# Mutating an antibody Fv against Listeria protein LMHCC_1068

The target was UPF0473 protein LMHCC_1068 from Listeria monocytogenes serotype 4a.

Target sequence (residues cited without a prefix): MAEEHNHNHEEENIIWITNEEGKEEAYEILFDFDSKDFDKSYVLYFPAGKGEDEEIEILASSYIQDEEGKQGQLKPVETDEEWDMIEEILATFLADEDEE

Starting Fv (H: for heavy and L: for light, each chain numbered sequentially): VH: QVQLVQSGAEVKKPGASVKVSCKGSGYNFTGSRMHWVRQAPGQRLEWIGEIRILRNKSYYNQKFKGRVTLTVDISASTAYMELSSLRSEDTAVYYCARAQLLEGGLWAMDVWGQGTLVTVSS VL: DVVMTQSPLSLPVTPGEPASISCRSSQSLDNSDDNSYLNWYLQKPGQSPQLLIYGGSNRFSGVPDRFSGSGSGTDFTLKISRVEAEDVGVYYCMQNQRGSSTFGQGTKVEIK

Predicted structure:
């Protein structure tokens, strides 16, 4: 039986994370990328359902792609070097949006 | 326009705490870093610490270890600096400053708040 | 701890003349891209500080080209090719390396 996505959302860019209270919370993927230097993949995401005018909290996690090339279990980003890379990539992403 | 607007002047007694706010506007708050810098009357600039907002991690000048806490409220685009166990030597103007990633992958404090005077007197 | 030392601490100048400010760090500030973890700030009288130079030698947007930064390793210099009256204030070098930042003592530039 397929896992239930409880709101009929059909976008592949939604992830569900179980909080400390056992409830699933929806997050929208901003972008992801691979790093050969760290041999990991990274995803940046934010809480789904926020209004357009709200400042959103952007979160970042790492993962290893599974045998099918898909997102495995999300794990915390571990090192200062990884965080520096992620900050630089996010800053570049945001600068491109401001030019539009 | 990128702006940092700080809370108003404070007068405190020794031993109290103070919490200064710094509201950012005109840019993406999470993709930046926020520094705090103070300047006692007639003295040099002194770095207090920074918070790297995306990773939610703070770094502190060892001089202030255990007395300063840097936090953010992302939904309000506001950074806070709380300094505890105040002494008369803590009388200073406290600045917040946004660091942005500039050309060449270099971070620098390119926008500064107007400063908040904190006076500690008995 | 990285110690930043500026000289001179006071620099009276005549308008139109060059000025030079030295900054020395207790540790190398080199990074991997021919830049340095070294920024220069100016605080004009009664104002908040403003960024002049980042990465040792890069002028920030809107900074006049009479300002230039140079140096590497532990020794850095800020030069003003022709000082103008609006250039008065206190100049600070600052290292910003891996979650640690330190200002120099400042150099007060004033018209004599």
């Amino acid at each position: 039986m397929a896992e239930e996505h409880n709101h009929n959302h059909e976008e592949e860019n939604i992830i569900w994370i179980t909080n400390e209270e056992g409830k699933e919370e929806a997050y929208e993927i901003l972008f992801d990328f691979d790093s050969k230097d760290f041999d990991k993949s990274y995803v940046l995401y934010f809480p789904a359902g926020k209004g357009e005018d709200e400042e959103i909290e952007i979160l970042a996690s790492s993962y290893i792609q599974d045998e099918e090339g898909k997102q495995g279990q999300l794990k915390p980003v571990e090192t200062d070097e990884e965080w520096d890379m992620i900050e630089e990539i996010l800053a570049t992403f945001l600068a491109d949006e401001d030019e539009e | 326009q990128v702006q940092l607007v700080q809370s108003g002047a404070e007068v405190k007694k020794p031993g109290a705490s103070v919490k200064v706010s710094c509201k950012g506007s005109g840019y993406n708050f999470t993709g930046s870093r926020m520094h705090w810098v103070r300047q006692a009357p007639g003295q040099r600039l002194e770095w207090i610490g920074e918070i790297r907002i995306l990773r939610n991690k703070s770094y502190y000048n060892q001089k202030f270890k255990g007395r300063v806490t840097l936090t953010v409220d992302i939904s309000a685009s506001t950074a806070y600096m709380e300094l505890s166990s105040l002494r008369s030597e803590d009388t200073a103007v406290y600045y917040c400053a946004r660091a942005q990633l500039l050309e060449g992958g270099l971070w620098a404090m390119d926008v500064w708040g107007q400063g908040t005077l904190v006076t500690v007197s008995s | 701890d990285v110690v930043m030392t500026q000289s001179p601490l006071s620099l009276p100048v005549t308008p139109g003349e060059p000025a030079s400010i030295s900054c020395r760090s207790s540790q190398s500030l080199d990074n991997s891209d021919d830049n340095s973890y070294l920024n220069w700030y100016l605080q004009k009288p009664g104002q908040s500080p403003q960024l002049l130079i980042y990465g040792g030698s890069n002028r920030f947007s809107g900074v006049p080209d009479r300002f230039s930064g140079s140096g590497s390793g532990t020794d850095f210099t800020l030069k003003i090719s022709r000082v103008e009256a609006e250039d008065v204030g206190v100049y600070y070098c600052m290292q910003n390396q891996r979650g640690s930042s330190t200002f120099g003592q400042g150099t007060k530039v004033e018209i004599k």

All structures and binding effects described here were predicted by computer, and none was measured.

## Mutant 1: L:R98Y

L:R98Y, in CDR-L3, was predicted to be harmless but no improvement, so the starting design remained the incumbent. L:Arg98 had formed a salt bridge with the target's Asp84, whereas the tyrosine found no lasting partner. That bridge seemed dispensable, perhaps because H:Arg52 also paired with Asp84.

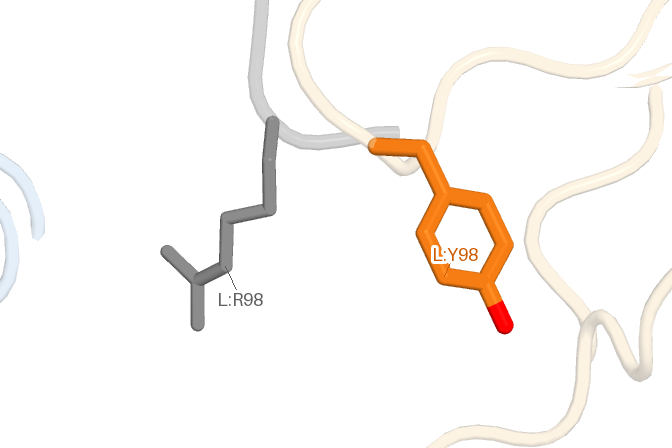
L:R98Y with the old binder overlaid on the new pose, the old side chain gray and the new one orange; target residues, blue in other close-ups, are too distant to appear. Dashes in these pictures mark polar contacts in a single prediction; the discussion ignores those that don't recur across predictions.

## Mutant 2: H:N28L and H:R52N

Together, H:N28L and H:R52N were expected to leave affinity about the same, and neither was kept. In CDR-H1, H:Asn28 had rested against Leu94, but the leucine lay against Ile17 and Asn19. In CDR-H2, H:Asn52 lost the arginine's salt bridge to Asp84 and made no stable contact. The Fv had docked differently, so this result said little about whether the original pose could spare H:Arg52.

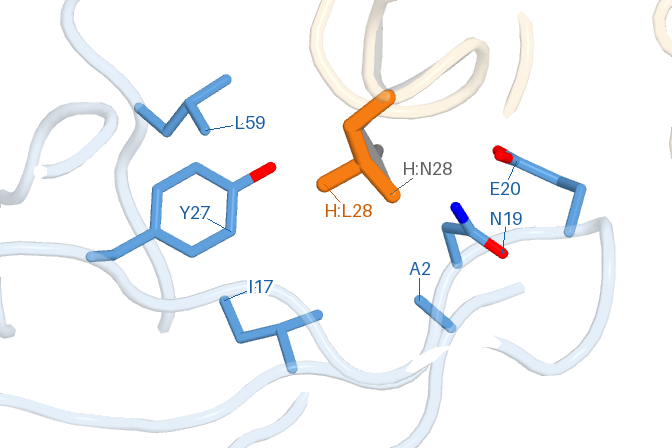
H:N28L near Ile17, Asn19, Glu20 and Tyr27, with the old binder overlaid on the new pose.

## Mutant 3: H:N28K and H:R55L

The mutant carrying H:N28K and H:R55L was predicted to bind far more weakly and was discarded. In the incumbent, H:Asn28 touched Leu94, while H:Arg55 in CDR-H2 lay against Asp80 and Trp83 and formed a salt bridge with Asp80. The mutant could not be placed reliably on the target. Losing that charge pair was a plausible cause, although the mutations were not tested separately.

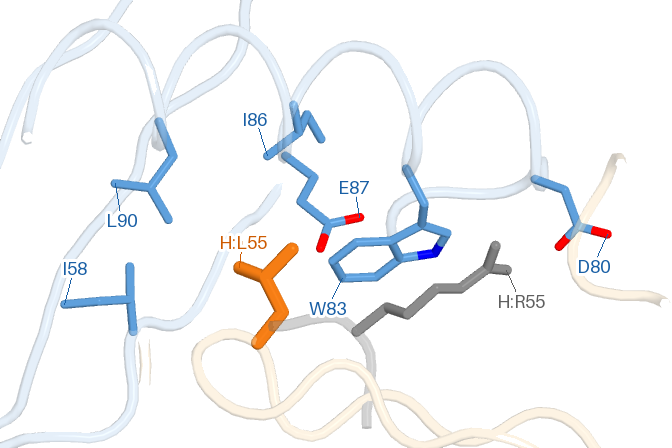
H:R55L with Ile58, Asp80, Trp83, Ile86, Glu87 and Leu90.

## Mutant 4: H:G104M

H:G104M, in CDR-H3, was expected to enhance affinity, and this mutant became the incumbent. The glycine had made no persistent contact, and the methionine only grazed Glu88. However, the backbone of neighboring H:Gly105 gained a hydrogen bond to Glu88, and H:Arg52 settled against Glu87. The benefit may therefore have been indirect: replacing a flexible glycine can favor a loop shape that presents its neighbors better.

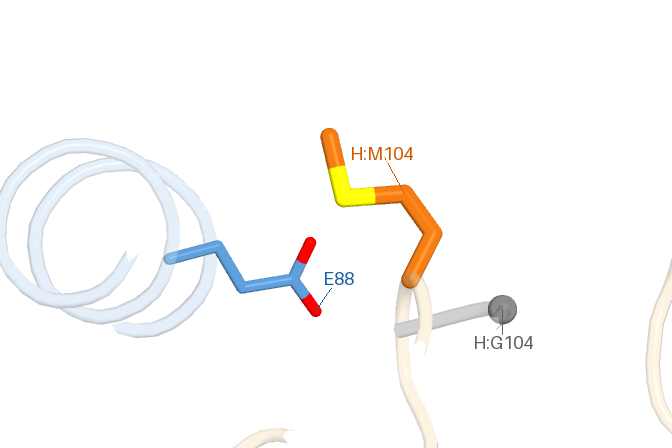
H:G104M beside Glu88.

## Mutant 5: H:G105K

With H:G105K, the Fv was predicted to bind about as tightly as before, and the incumbent stayed. The glycine's backbone hydrogen bond to Glu88 gave way to a glancing contact from the lysine, and H:Arg52 no longer leaned on Glu87. Placing a positive charge near an acid did not guarantee a salt bridge.

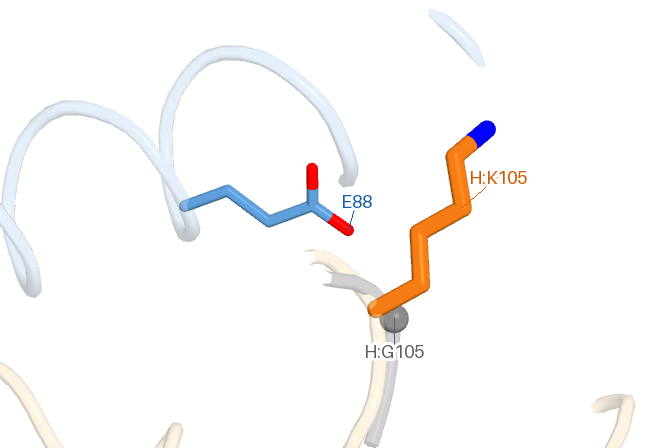
H:G105K beside Glu88.

## Mutant 6: H:R33N

H:R33N, in CDR-H1, was predicted to be very harmful and was rejected. H:Arg33 had formed a salt bridge with Glu87 on the target's acidic helix, and with asparagine there, no dependable binding pose emerged. This single mutation marked the arginine as a likely anchor, since a short, neutral amide offers neither its reach nor its charge.

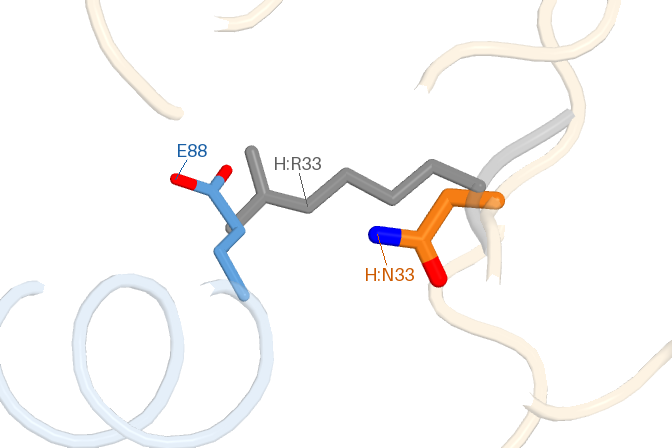
H:R33N and Glu88, with the old binder overlaid on the new pose.

## Mutant 7: H:G105S

H:G105S was expected to reduce affinity and was dropped. The serine hydrogen-bonded to Glu88, as the glycine backbone had. Around it the packing was reshuffled: Glu87 lost its packing with H:Arg52 and H:Leu54 and lay against H:Arg33, while H:Trp107 reached Ala91. These exchanges did not clearly explain the decline.

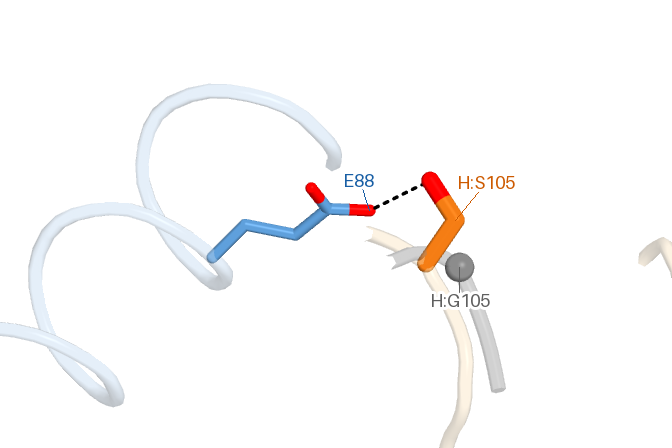
H:G105S beside Glu88.

## Mutant 8: H:R52H and H:L101K

Combining H:R52H with H:L101K gave a mutant predicted to bind more weakly, so the incumbent held. In CDR-H3, H:Lys101 kept the leucine's packing against Glu88 and Ala91, adding a salt bridge to Glu88 and a hydrogen bond to Thr92. H:His52, however, lost the bridge to Asp84 and scarcely reached Glu87.

Other gains, including a bridge from H:Arg33 to Asp84 and a hydrogen bond from H:Trp107 to Glu88, did not compensate. The shorter, mostly neutral histidine may have been responsible, or the cost of stripping water from the lysine.

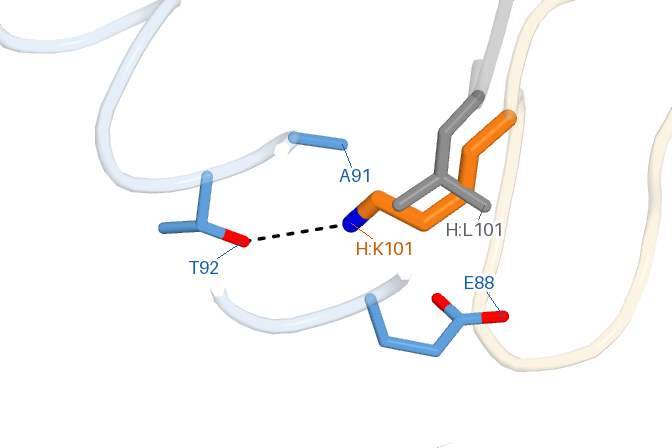
H:L101K with Glu88, Ala91 and Thr92.

## Mutant 9: H:R33I and H:M104E

The pairing of H:R33I and H:M104E was predicted to be harmful and was not retained. H:Ile33 replaced the Glu87 salt bridge with packing against Glu87, Glu88 and Ala91, and H:Glu104 lost the methionine's faint contact with Glu88. The pose shifted, drawing H:Leu54 off Trp83 and Glu87 and framework residue H:Ile74 off Glu57, despite new hydrogen bonds to the target's backbone. Both mutations made the binder more negative, which probably suited this acidic surface poorly.

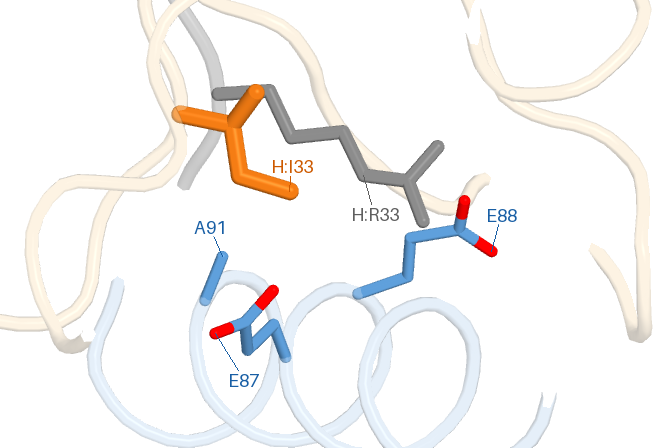
H:R33I with Glu87, Glu88 and Ala91, the old binder overlaid on the new pose.

## Mutant 10: H:R33H and H:R55I

H:R33H plus H:R55I was expected to reduce affinity sharply, and the incumbent was unchanged. The arginines that had paired with Glu87 and Asp80 were both gone, and the Fv had no well-defined position on the target. This agreed with the earlier losses at these sites, though it could not show how much each mutation contributed.

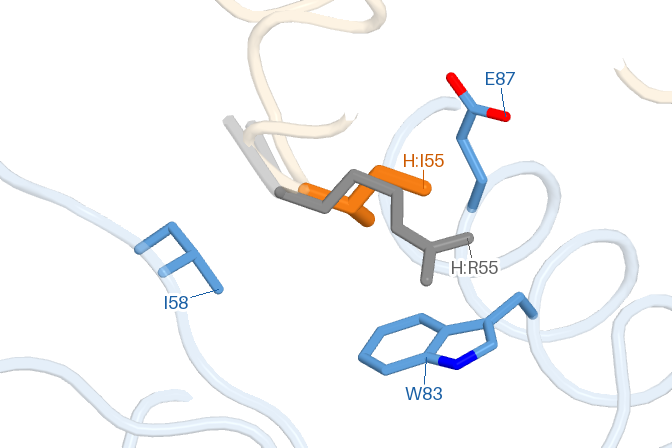
H:R55I with Ile58, Trp83 and Glu87, the old binder overlaid on the new pose.

## Mutant 11: L:D34G

L:D34G, in CDR-L1, was predicted to be harmless, with no gain, and was not carried forward. Neither residue engaged the target consistently. Removing a negative charge can help against an acidic partner, but this one apparently lay too far from the contact surface to matter.

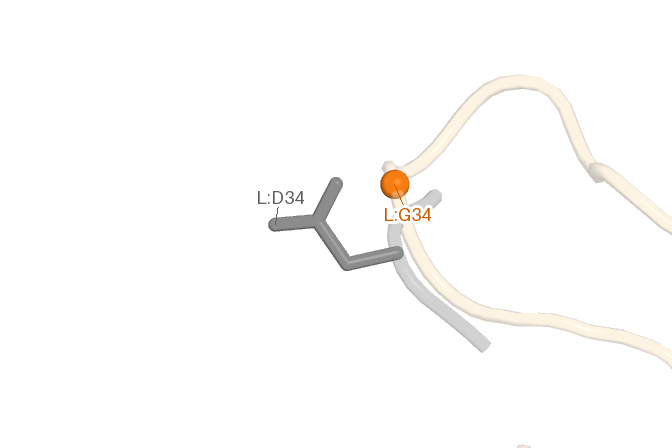
L:D34G, with no target residue near enough to be shown.

## Mutant 12: H:N28I and H:G31L

H:N28I with H:G31L left predicted affinity essentially unchanged, and both were set aside. H:Ile28 only brushed Leu94, where the asparagine had packed, while H:Leu31 turned the glycine's marginal contacts with Leu90 and Ala91 into fuller packing. H:Arg33 gained a bridge to Asp84 and H:Tyr59 a hydrogen bond to Asp80, but H:Leu101 came off Ala91 and H:Arg52 off Glu87. The gains and losses may simply have cancelled.

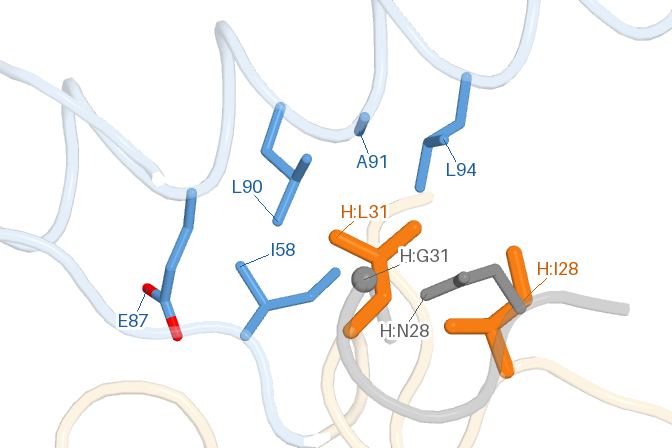
H:G31L and H:N28I with Ile58, Glu87, Leu90, Ala91 and Leu94.

## Mutant 13: H:T30Q and L:G99Y

The mutant with H:T30Q and L:G99Y was predicted to bind far more tightly and became the incumbent, retaining H:G104M. In CDR-H1, H:Thr30 had hydrogen-bonded to the Ile56 backbone and touched Ile58. The longer glutamine bonded to the Ile58 backbone instead and lay along both Glu57 and Ile58. In CDR-L3, where the glycine had made no lasting contact, L:Tyr99 rested against Asp80 and Asp84 and hydrogen-bonded to Asp84.

New salt bridges also joined H:Arg52 to Glu87 and L:Arg98 to Glu81, and H:Trp107 met Glu88. Gripping the target's loop and helix more fully may have seated the whole Fv better, but neither mutation could be credited alone.

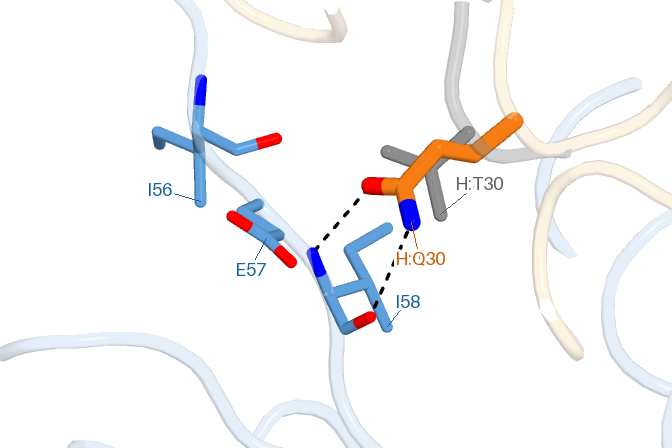
H:T30Q with Ile56, Glu57 and Ile58.

## Mutant 14: H:G105K

On the new incumbent, H:G105K was again expected to make little difference to affinity and was not adopted. This time the lysine did form a salt bridge with Glu88, replacing the backbone hydrogen bond. H:Asn28 also gained hydrogen bonds to Glu97 and Asp98, and H:Ser75 touched Asp53. Such additions may have been worth little because exposed polar groups already interact well with water.

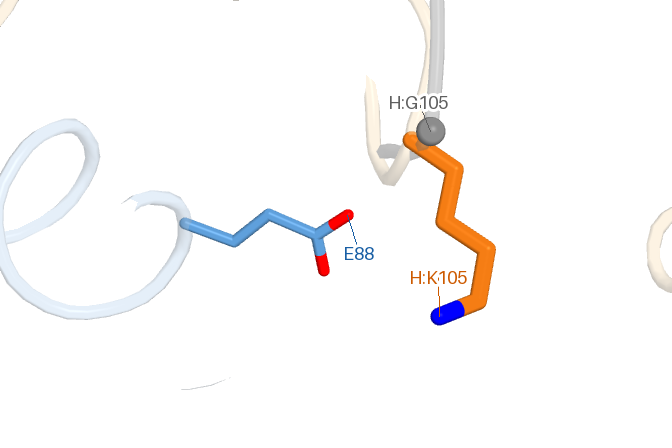
H:G105K next to Glu88.

## Mutant 15: H:N28T and H:G105K

H:N28T together with H:G105K was predicted to be slightly helpful, and both entered the incumbent. H:Thr28 sat against Leu94 as the asparagine had, while H:Lys105 lost the backbone hydrogen bond and merely skimmed Glu88. Since H:G105K alone had been neutral, the small gain presumably came from the threonine or the combination. The contacts offered no clear explanation.

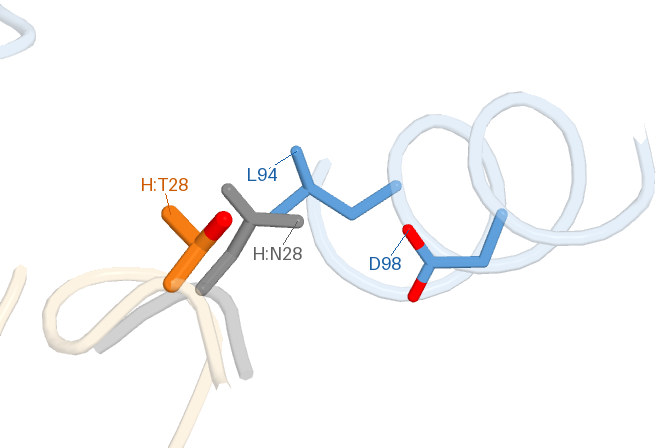
H:N28T with Leu94 and Asp98.

## Mutant 16: H:M104K

After H:M104K, the Fv was predicted to bind about equally well, so the methionine stayed. Both side chains made only marginal contact with Glu88, although the H:Lys105 backbone gained a hydrogen bond to it. The tolerance fitted the idea that this position acted through loop shape more than through any specific methionine contact.

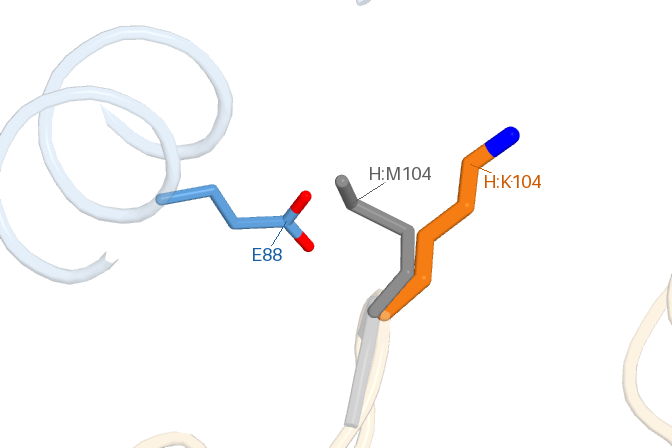
H:M104K beside Glu88.

## Mutant 17: H:Q30N

H:Q30N was expected to reduce affinity, and the glutamine was kept. Shorter by a methylene, the asparagine still touched Ile58 but lost Glu57 and moved its hydrogen bond from the Ile58 backbone to that of Ile56, reproducing the original threonine's pattern. New contacts elsewhere, including a hydrogen bond from H:Ser77 to Glu55, did not make up for it. With the amide conserved, reach was the likely difference.

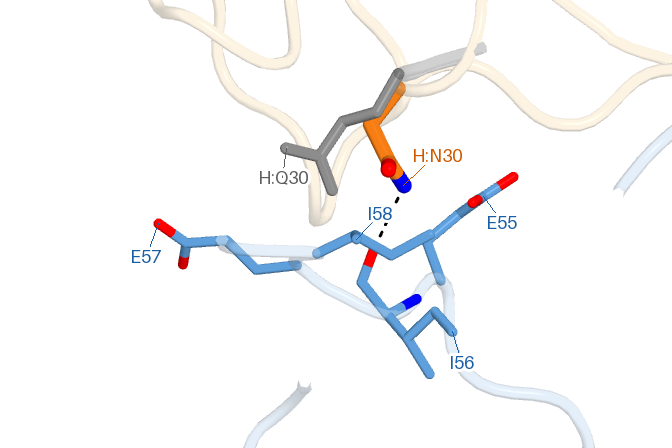
H:Q30N with Glu55, Ile56, Glu57 and Ile58.

## Mutant 18: H:W107K and L:Y99R

H:W107K combined with L:Y99R was predicted to be strongly harmful and was rejected. In CDR-H3, H:Trp107 had covered Glu87 and Glu88, whereas the lysine hardly reached Glu88. L:Arg99 exchanged the tyrosine's packing and hydrogen bond for salt bridges to Asp80 and Asp84. H:Arg33 also gained a bridge to Asp84, but H:Arg52 let go of Glu87 and H:Leu101 of Glu88. Extra charge apparently could not replace aromatic packing, though either mutation might have dominated.

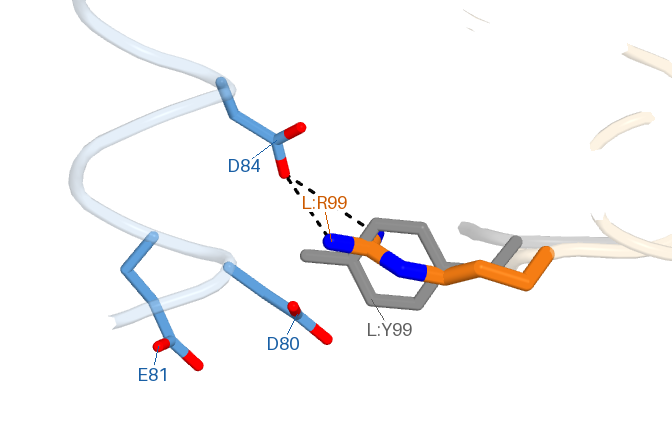
L:Y99R with Asp80, Glu81 and Asp84.

## The final design and what the predictions favored

The best design was mutant 15, which carried H:N28T, H:T30Q, H:G104M, H:G105K and L:G99Y. It was predicted to bind far more tightly than the starting Fv, with a confidently modelled interface.

Final sequence: VH: QVQLVQSGAEVKKPGASVKVSCKGSGYTFQGSRMHWVRQAPGQRLEWIGEIRILRNKSYYNQKFKGRVTLTVDISASTAYMELSSLRSEDTAVYYCARAQLLEMKLWAMDVWGQGTLVTVSS VL: DVVMTQSPLSLPVTPGEPASISCRSSQSLDNSDDNSYLNWYLQKPGQSPQLLIYGGSNRFSGVPDRFSGSGSGTDFTLKISRVEAEDVGVYYCMQNQRYSSTFGQGTKVEIK

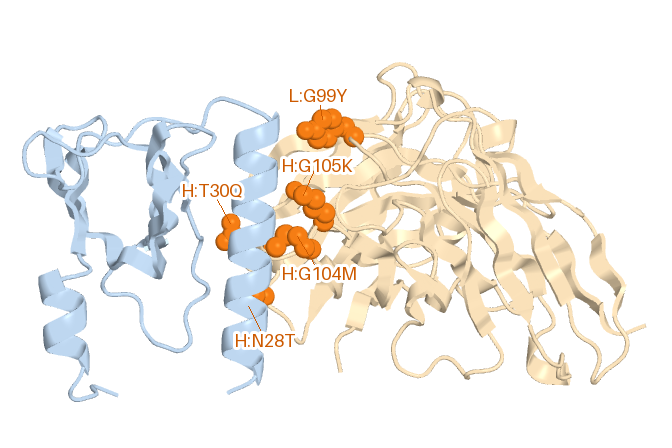
The whole final complex, with the target pale blue, the binder pale orange and the side chains that differ from the start as orange spheres.

The predictions favored long, positively charged side chains aimed at the acidic helix: H:Arg33 at Glu87, H:Arg52 at Asp84 and Glu87, and H:Arg55 at Asp80. The evidence was cleanest for H:Arg33, as the others were only mutated in pairs. Around these charges, the favored design placed aromatic and aliphatic bulk, with L:Tyr99 on Asp80 and Asp84, H:Trp107 on Glu87 and Glu88, H:Leu101 on Glu88 and Ala91, and H:Leu54 on the hydrophobic patch of Ile58, Trp83 and Leu90.

At the target's loop, the predictions preferred H:Gln30, long enough to hydrogen-bond to the Ile58 backbone, with H:Ile74 alongside at Glu57. At H:104 they preferred methionine to glycine and accepted lysine equally, while H:28 and L:98 appeared more permissive.

The changes to avoid, on these predictions, were replacing the heavy-chain interface arginines, shortening H:Gln30, putting serine at H:105, and trading both aromatics for positive charges. Even on so acidic a target, extra salt bridges did not reliably improve predicted affinity, and the favored binder combined well-placed charges with close packing.